Nanobody swaps against a UTRA domain-containing protein

The target is a UTRA domain-containing protein from Eubacteriales, possibly a single domain of it. The modelled site spans several strands, a helix end and neighbouring loops.

Target sequence: MEQGNRYILRDMERFEPITATLESRKFRSEYRVLDMEVTESNRYISQKLKIPIASRIFYFRKLRLVDGVPKSIEKTYILYDKVKGVESADLGKQSFYKTLQEMFGYVTRRSEEEILIVAAGEKEKELLGCGDGELMMIKGITYKEEPEPFEYFEIVAVSDLYEFRSVTRL

Starting nanobody: EVQLVESGGGLVQAGGSLRLSCAASGFTGSIYLEGWYRQAPGKQRVVVASIISSGITFYPDSVKGRFTISRDNAKNTVYLQMNSLKPEDTAVYYCAKGVRSGRKLFHWGQGTQVTVSS

Backbone model:
């Protein structure tokens, strides 16, 4: 048994979205919704979701905690028409993907993810309690069965939250 | 040396209230997180409340609505108000503080016993 492990193992050989890894591992993660709104997409979000600028999107931002300690800030952007009514759900109760499955029957199929090391900004320092150290940033686009993007997400996490494992064969 | 001293524990009837206090001394770095944890006999220590420097609080579902964490910065003291206590809340309660830098990033108090009789 893992010993109250602060690390979330990301097994790259499983070829699953990193967001599904976070949700399927049954960690003792808790969530605090920081804000949410139905708003209009800017150029960057529109490019990620392949939608017109100023489209109606659902946005929310949450804090993930492990054993009461903040570990990551997670943002989600989805075209609002796909999730009408989601703003009335208690998004801090459980994983967002479980809410999507319960309310809409949605199951994500794949994601395209980019993993970076970034410096902590002032908001991240305040929320995560990190000093001047570096944070892991994960950006991704998730897809259902259709070819167009379903969700754009960003995760900024303390450097000791994830462990990545990969096996390369020649 | 960092010292955290809990007080306010004791014996209380189910449905009653207790207020725990945690006085801190010896910190030289910035405190970003303050929390209350509890450990029942034979069980792991678990969080019951936390508060970060911005004022954002967190509670697990088992205590949400019944427990409230707060702090008095002038007294360098953090509190846990526990209402509607149940026998299941019986445990040793520990305060904890996380700092942003230093060799030891997470500090614990000695614990205070809370016993809720049915």
């Amino acid at each position: 048994m893992e010993q109250g492990n602060r690390y979330i193992l990301r097994d790259m050989e499983r070829f699953e979205p990193i967001t599904a890894t976070l949700e399927s591992r049954k960690f003792r993660s808790e969530y605090r919704v920081l804000d949410m709104e139905v708003t209009e997409s800017n150029r960057y979000i529109s490019q990620k979701l392949k939608i017109p600028i100023a489209s109606r999107i659902f946005y929310f931002r949450k804090l993930r905690l492990v054993d009461g300690v903040p570990k990551s800030i997670e943002k989600t952007y989805i075209l609002y028409d796909k999730v009408k009514g989601v703003e009335s759900a208690d998004l801090g109760k459980q994983s967002f993907y479980k809410t999507l499955q319960e309310m809409f029957g949605y199951v994500t199929r794949r994601s395209e993810e980019e993993i970076l090391i970034v410096a902590a900004g002032e908001k991240e320092k305040e929320l995560l309690g990190c000093g001047d150290g570096e944070l892991m940033m994960i950006k991704g686009i998730t897809y259902k069965e259709e070819p167009e993007p379903f969700e754009y997400f960003e995760i900024v996490a303390v450097s000791d939250l994830y462990e990545f494992r990969s096996v390369t064969r020649l | 040396e960092v010292q955290l001293v809990e007080s306010g524990g004791g014996l209380v009837q189910a449905g009653g209230s207790l207020r725990l206090s945690c006085a801190a001394s010896g910190f030289t770095g910035s405190i970003y997180l303050e929390g209350w944890y509890r450990q029942a006999p034979g069980k792991q220590r678990v969080v019951v409340a936390s508060i970060i420097s911005s004022g954002i609080t967190f509670y697990p579902d088992s205590v949400k609505g019944r427990f409230t964490i707060s702090r008095d910065n002038a007294k360098n003291t953090v509190y846990l108000q526990m209402n509607s206590l149940k026998p299941e809340d019986t445990a040793v309660y520990y305060c904890a503080k996380g700092v942003r830098s230093g060799r030891k990033l997470f500090h614990w108090g000695q614990g205070t016993q809370v016993t809720v009789s049915s």

All structures and outcomes here come from computer prediction, not measurement. Numbering is sequential along each chain rather than by an antibody scheme. Each variant is made from, and compared with, the best design so far, called the template. Swapped residues belong to the binder, and the residues they touch belong to the target.

Binder Leu33 touches Val69, Ile52 touches Pro70 and Leu127, and Arg100 hydrogen-bonds to the Lys125 backbone. Could leucine 33 to tryptophan, isoleucine 52 to phenylalanine and arginine 100 to tryptophan give a tighter hold? No, the predicted hold is far looser. No reliable pose emerges; three new rings may crowd the interface.

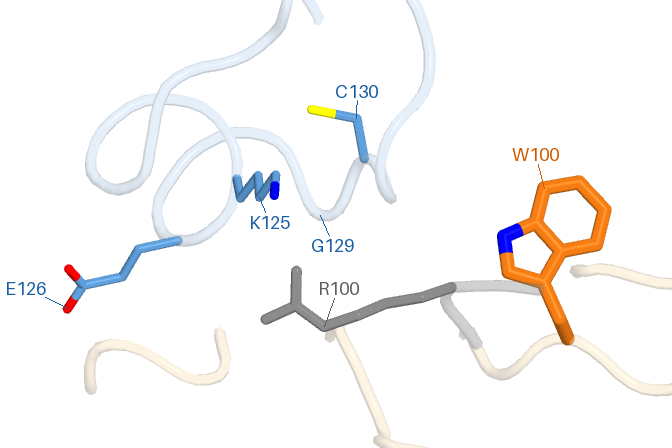
Arginine 100 to tryptophan, old side chain gray and new orange, with target Lys125 and Gly129 in blue. In every panel, a dashed line is a polar contact in that particular model; the text goes by what most predictions agree on, which may be fewer bonds.

Phe58 lies against Glu30, Leu65 and Gly68. Would you expect phenylalanine 58 to serine, with arginine 100 to asparagine at the Lys125 contact, to destabilise the complex? Yes, severe destabilisation is predicted. The binder's placement becomes uncertain, perhaps because shorter side chains cannot reach their partners.

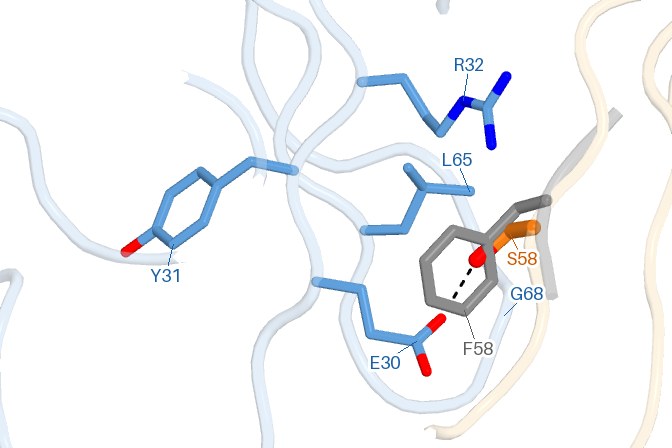
Phenylalanine 58 to serine, with target Glu30, Leu65 and Gly68.

Tyr32 rests on Leu128 and Gly129, and Ser50 hydrogen-bonds to the Gly68 backbone. Does the variant with tyrosine 32 to phenylalanine and serine 50 to asparagine bind more tightly? No, predicted binding is far weaker, with no dependable pose. Either lost hydroxyl could matter, or asparagine may not fit.

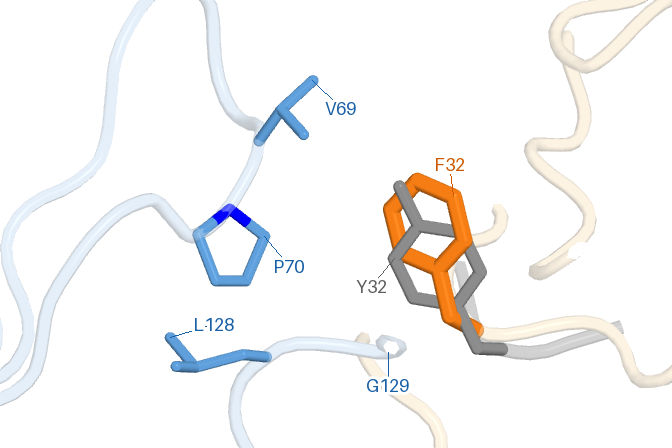
Tyrosine 32 to phenylalanine, with target Leu128 and Gly129.

Phe58 touches Glu30, while Gly102 and Lys104 in CDR3 lack steady partners. Should you prioritise phenylalanine 58 to tyrosine, glycine 102 to proline and lysine 104 to arginine? Yes, predicted binding rises, and this becomes the template. Tyr58 hydrogen-bonds to Glu30, and Pro102 meets Gly133. Despite the like charge of target Lys71 nearby, Arg104 hydrogen-bonds to the Pro70 and Leu128 backbones, lies against Gly129, Cys130 and Val158, and forms a salt bridge with Asp160. Binder Ser101 gains a backbone bond to Gly129. Arginine can donate hydrogen bonds in several directions and proline may stiffen the loop, but no swap can be credited alone.

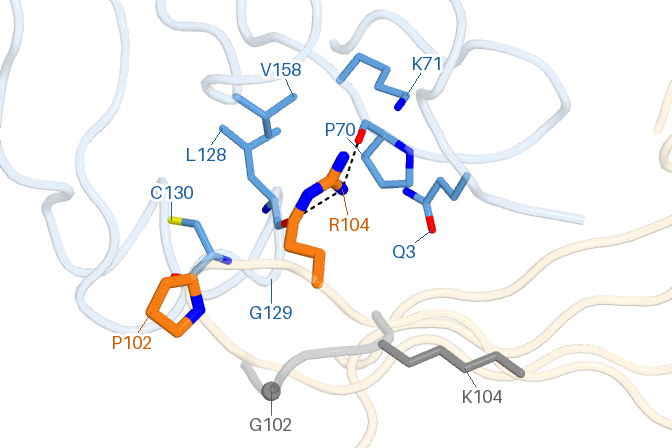
Lysine 104 to arginine and glycine 102 to proline, with target Pro70, Leu128 and Val158.

Ser53 grazes Glu126, Ser54 rests on it, and Tyr58 bonds to Glu30. Could serine 53 to threonine, serine 54 to aspartate and tyrosine 58 to lysine tighten the hold? No, the modelled hold is far looser. The pose is unresolved, though aspartate plausibly repels target Glu126, and lysine lacks a ring's packing surface.

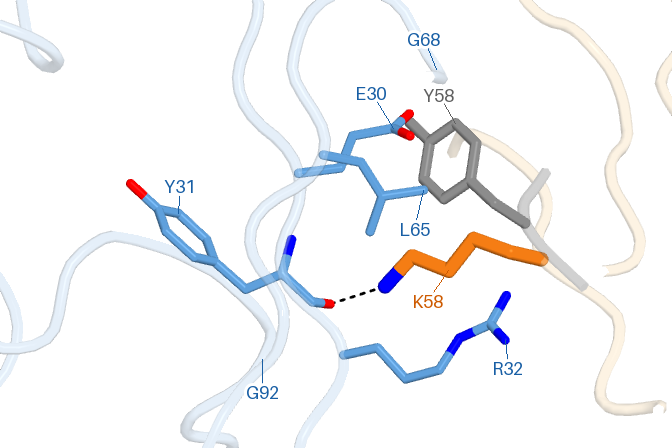
Tyrosine 58 to lysine, with target Glu30 and Leu65.

Ser54 touches Glu126, Arg104 bridges Pro70 and Leu128, and Phe106 touches Val69. Would serine 54 to histidine, arginine 104 to valine and phenylalanine 106 to tryptophan destabilise the complex? Yes, predicted stability falls steeply. His54 reaches Glu126 and Leu127, and Trp106 keeps Val69, but Val104 only brushes Val69. Binder residues 100 to 102 also lose contacts, suggesting that arginine anchors the loop.

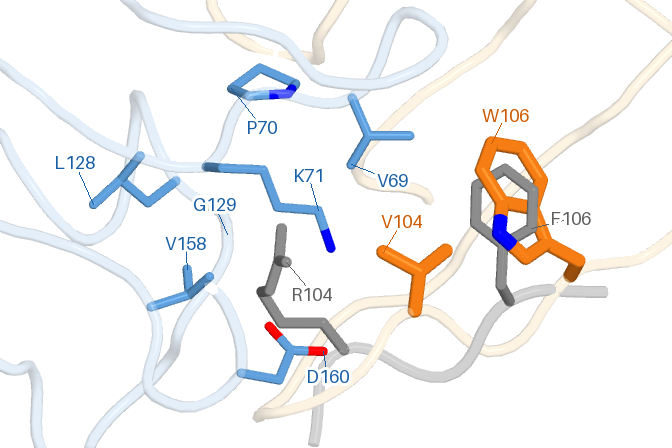
Arginine 104 to valine and phenylalanine 106 to tryptophan, with target Val69, Pro70 and Leu128.

Tyr32 contacts Pro70, Leu128 and Gly129, and Ser101 pairs backbones with Gly129. Do tyrosine 32 to isoleucine and serine 101 to leucine tighten binding? No, computed binding is much weaker. Without a credible pose, the lost ring and the bulkier residue 101 both remain suspects.

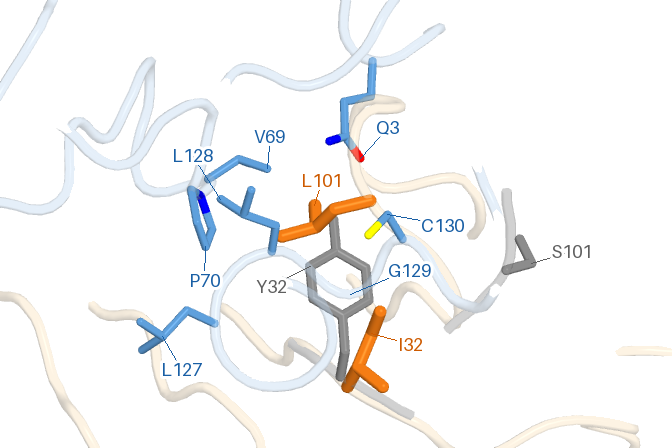
Serine 101 to leucine and tyrosine 32 to isoleucine, with target Pro70, Leu128 and Gly129.

Leu33 touches Val69 and Pro70, and Pro102 touches Gly133. Do leucine 33 to tyrosine and proline 102 to glycine deserve priority? Not particularly; predicted binding is about unchanged, and the template stays. Tyr33 adds a hydrogen bond to the Gly68 backbone, while Gly102 leaves Gly133 and Arg104 loses its Leu128 bond. Gains and losses may cancel.

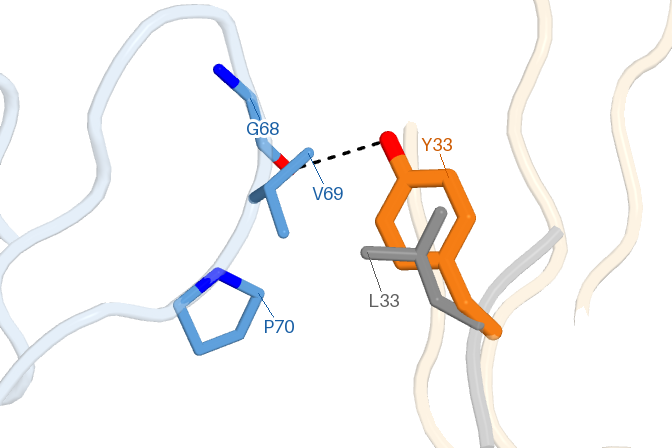
Leucine 33 to tyrosine, with target Gly68, Val69 and Pro70.

Tyr58 bonds to Glu30, and Arg100 to the Lys125 backbone. Could tyrosine 58 to tryptophan and arginine 100 to tyrosine give a tighter hold? Yes, the predicted hold tightens, and both swaps enter the template. Trp58 covers Glu30 and Leu65, Tyr100 rests on Gly129, and binder Tyr32 gains a hydrogen bond to the Leu127 backbone. These contacts apparently outweigh losing both old bonds and binder Arg104's salt bridge.

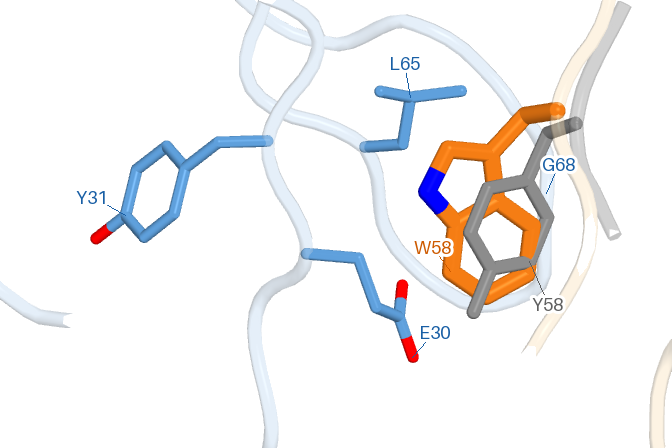
Tyrosine 58 to tryptophan, with target Glu30 and Leu65.

Trp58 touches Glu30 and Leu65, Tyr100 touches Gly129, and Pro102 touches Gly133. Would tryptophan 58 to phenylalanine, tyrosine 100 to arginine and proline 102 to asparagine destabilise the complex? No, predicted stability is similar, and the template stands. Phe58 covers the same patch and Arg100 regains the Lys125 bond, perhaps offsetting Asn102's faint contact.

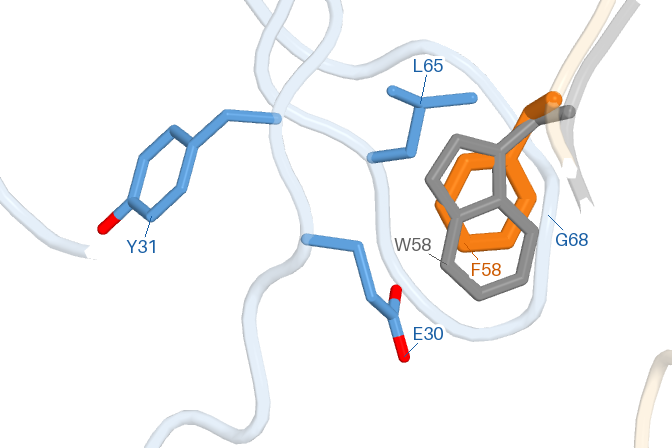
Tryptophan 58 to phenylalanine, with target Glu30, Leu65 and Gly68.

Unlike Trp58 on Leu65 and Tyr100 on Gly129, Leu105 has no steady partner. Do tryptophan 58 to tyrosine, tyrosine 100 to phenylalanine and leucine 105 to isoleucine tighten binding? No, modelled binding is weaker. Tyr58 bonds to Glu30, and Phe100 shifts to Cys130 and Gly131. Binder Tyr32 loses Leu127 and Leu128, which may explain the decline.

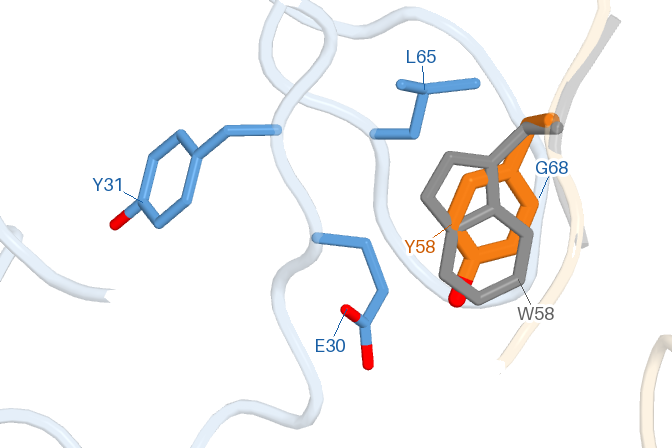
Tryptophan 58 to tyrosine, with target Glu30 and Leu65.

Ile56 leans on Arg32, and Phe106 on Val69. Should you prioritise isoleucine 56 to threonine and phenylalanine 106 to serine? No, predicted binding falls sharply. No convincing pose remains, possibly because smaller polar groups give up nonpolar packing at both spots.

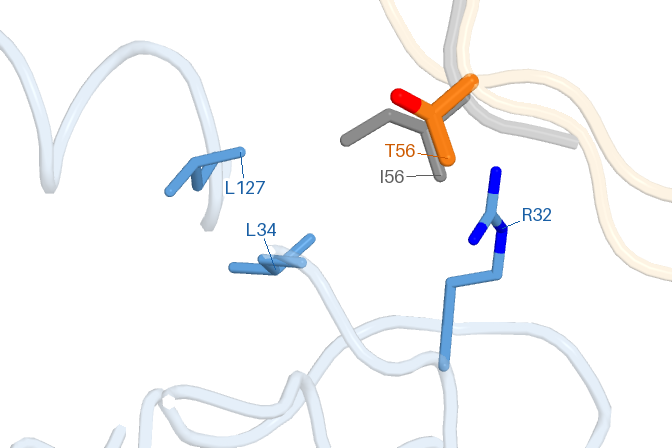
Isoleucine 56 to threonine, with target Arg32 and Leu34.

Tyr100 and Ser101 both contact Gly129. Could tyrosine 100 to arginine and serine 101 to alanine tighten the hold? No, the computed hold is looser. Arg100 bonds to Lys125 and Ala101 keeps the backbone bond, but binder Tyr32 and Arg104 lose some packing, so the cost may be indirect.

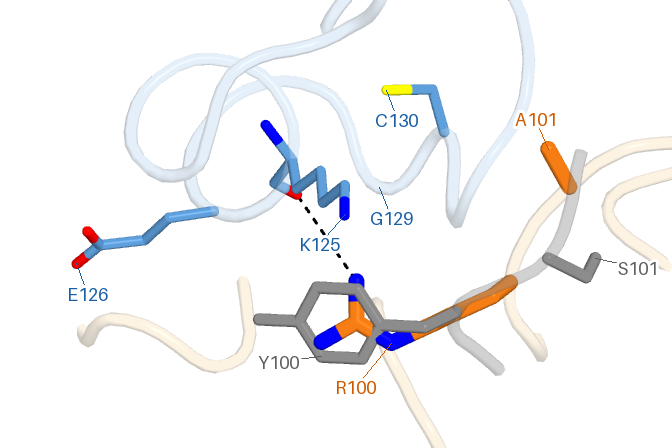
Tyrosine 100 to arginine and serine 101 to alanine, with target Lys125 and Gly129.

Ser54 meets Glu126, Trp58 meets Glu30 and Leu65, and Ser101 meets Gly129. Would serine 54 to methionine, tryptophan 58 to asparagine and serine 101 to tryptophan destabilise the complex? Yes, a large loss is predicted, with no trustworthy pose. Removing the ring at 58 or adding bulk at the serines could be responsible.

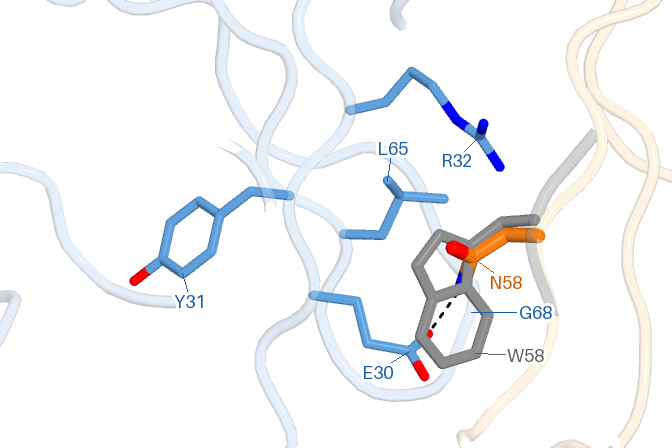
Tryptophan 58 to asparagine, with target Glu30 and Leu65.

Leu33 touches Val69, Ser53 skims Glu126, and Trp58 covers Glu30 and Leu65. Do leucine 33 to isoleucine, serine 53 to arginine and tryptophan 58 to tyrosine tighten binding? No, predicted binding is essentially unchanged, and the template stays. Ile33 keeps Val69, Tyr58 keeps Glu30, and Arg53 finds no steady partner, so its charge seems to add little.

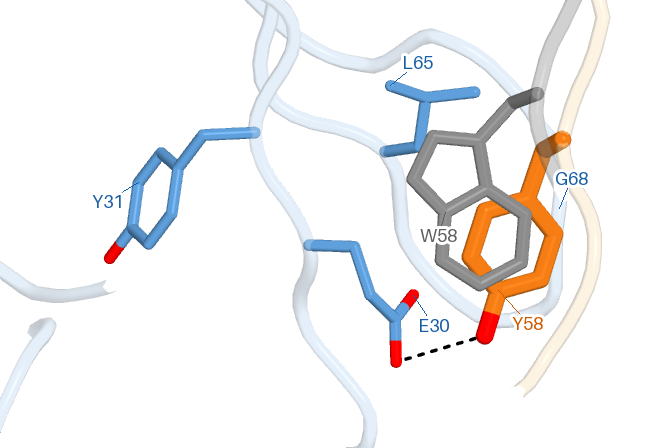
Tryptophan 58 to tyrosine, with target Glu30 and Gly68.

With Ser53 near Glu126, Trp58 on Leu65 and Tyr100 on Gly129, should you prioritise serine 53 to phenylalanine, tryptophan 58 to serine and tyrosine 100 to valine? No, expected binding falls. Phe53 contacts Glu126, Ser58 hydrogen-bonds to Glu30 and Val100 keeps Gly129, but these apparently cannot replace lost packing against target Leu65 and Leu127.

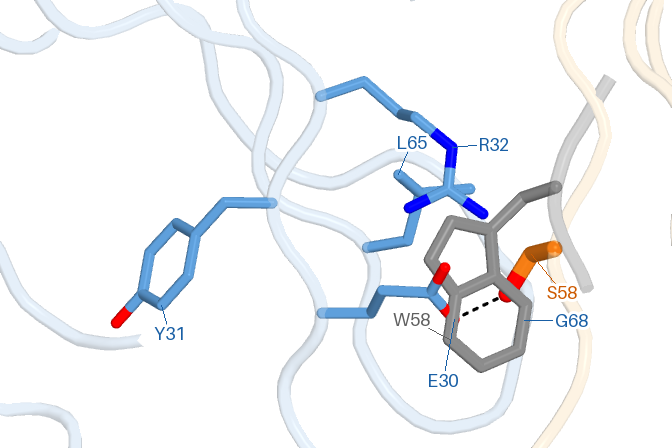
Tryptophan 58 to serine, with target Glu30 and Leu65.

Ser50 bonds to the Gly68 backbone, and Arg104 to those of Pro70 and Leu128. Could serine 50 to tyrosine and arginine 104 to tryptophan tighten the hold? No, the predicted hold is far looser. The pose is uncertain, but large rings probably cannot reproduce those bonds.

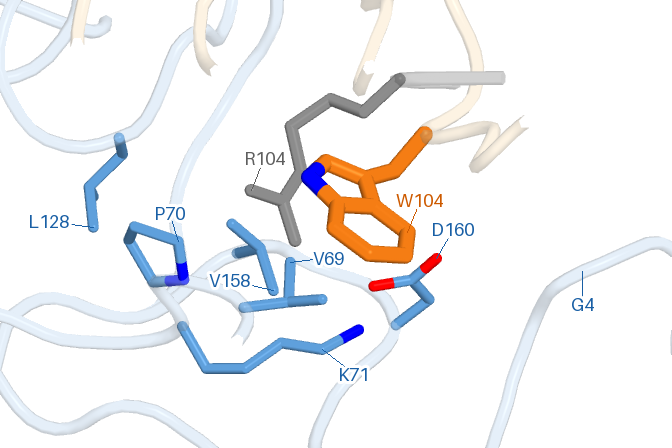
Arginine 104 to tryptophan, with target Pro70, Leu128 and Val158.

Leu33 sits against Val69, and Ser54 against Glu126. Would leucine 33 to tyrosine and serine 54 to alanine destabilise the complex? No, it is predicted to be more stable, and both swaps are kept. Tyr33 retains Val69, Ala54 grazes Glu126 and Leu127, and binder Trp58 gains a hydrogen bond to Glu30, while binder Tyr37 loses its bond to Asp67. These mixed changes do not clearly explain the gain.

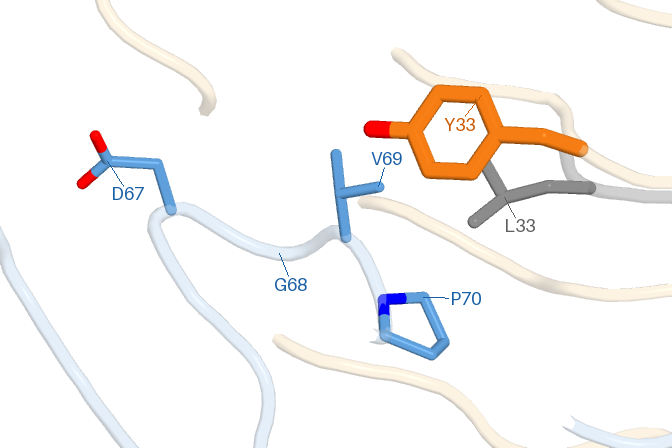
Leucine 33 to tyrosine, with target Asp67 and Val69.

This variant is the best overall, predicted to bind far better than the start, with moderate confidence in its interface. It differs from the start at Tyr33, Ala54, Trp58, Tyr100, Pro102 and Arg104.

Final sequence: EVQLVESGGGLVQAGGSLRLSCAASGFTGSIYYEGWYRQAPGKQRVVVASIISAGITWYPDSVKGRFTISRDNAKNTVYLQMNSLKPEDTAVYYCAKGVYSPRRLFHWGQGTQVTVSS

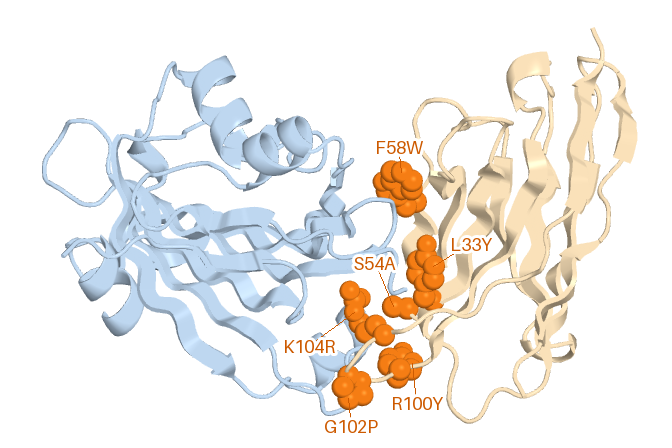
The final complex, target pale blue and binder pale orange, with side chains that differ from the start as orange spheres.

The predictions favour a binder that hydrogen-bonds to exposed target backbone and packs around those bonds. Arg104 bridges target Pro70 and Leu128, Tyr32 engages target Leu127, and the small Ser50 and Ser101 meet target Gly68 and Gly129. Binder position 58 suits an aromatic ring over target Glu30 and Leu65, with tryptophan alongside Tyr100 in the best design. Binder Tyr33 and Phe106 cover target Val69, while Ile52 and Ile56 supply further nonpolar packing. Binder positions 33, 53 and 102 appear more tolerant.

Because swaps always come in groups, the cautions for single positions are inferences. The predictions disfavour hydrophobic replacements for binder Arg104, bulk at 50 or 101, non-aromatic residues at 58, replacing Tyr32, and small polar residues at 56 and 106 together.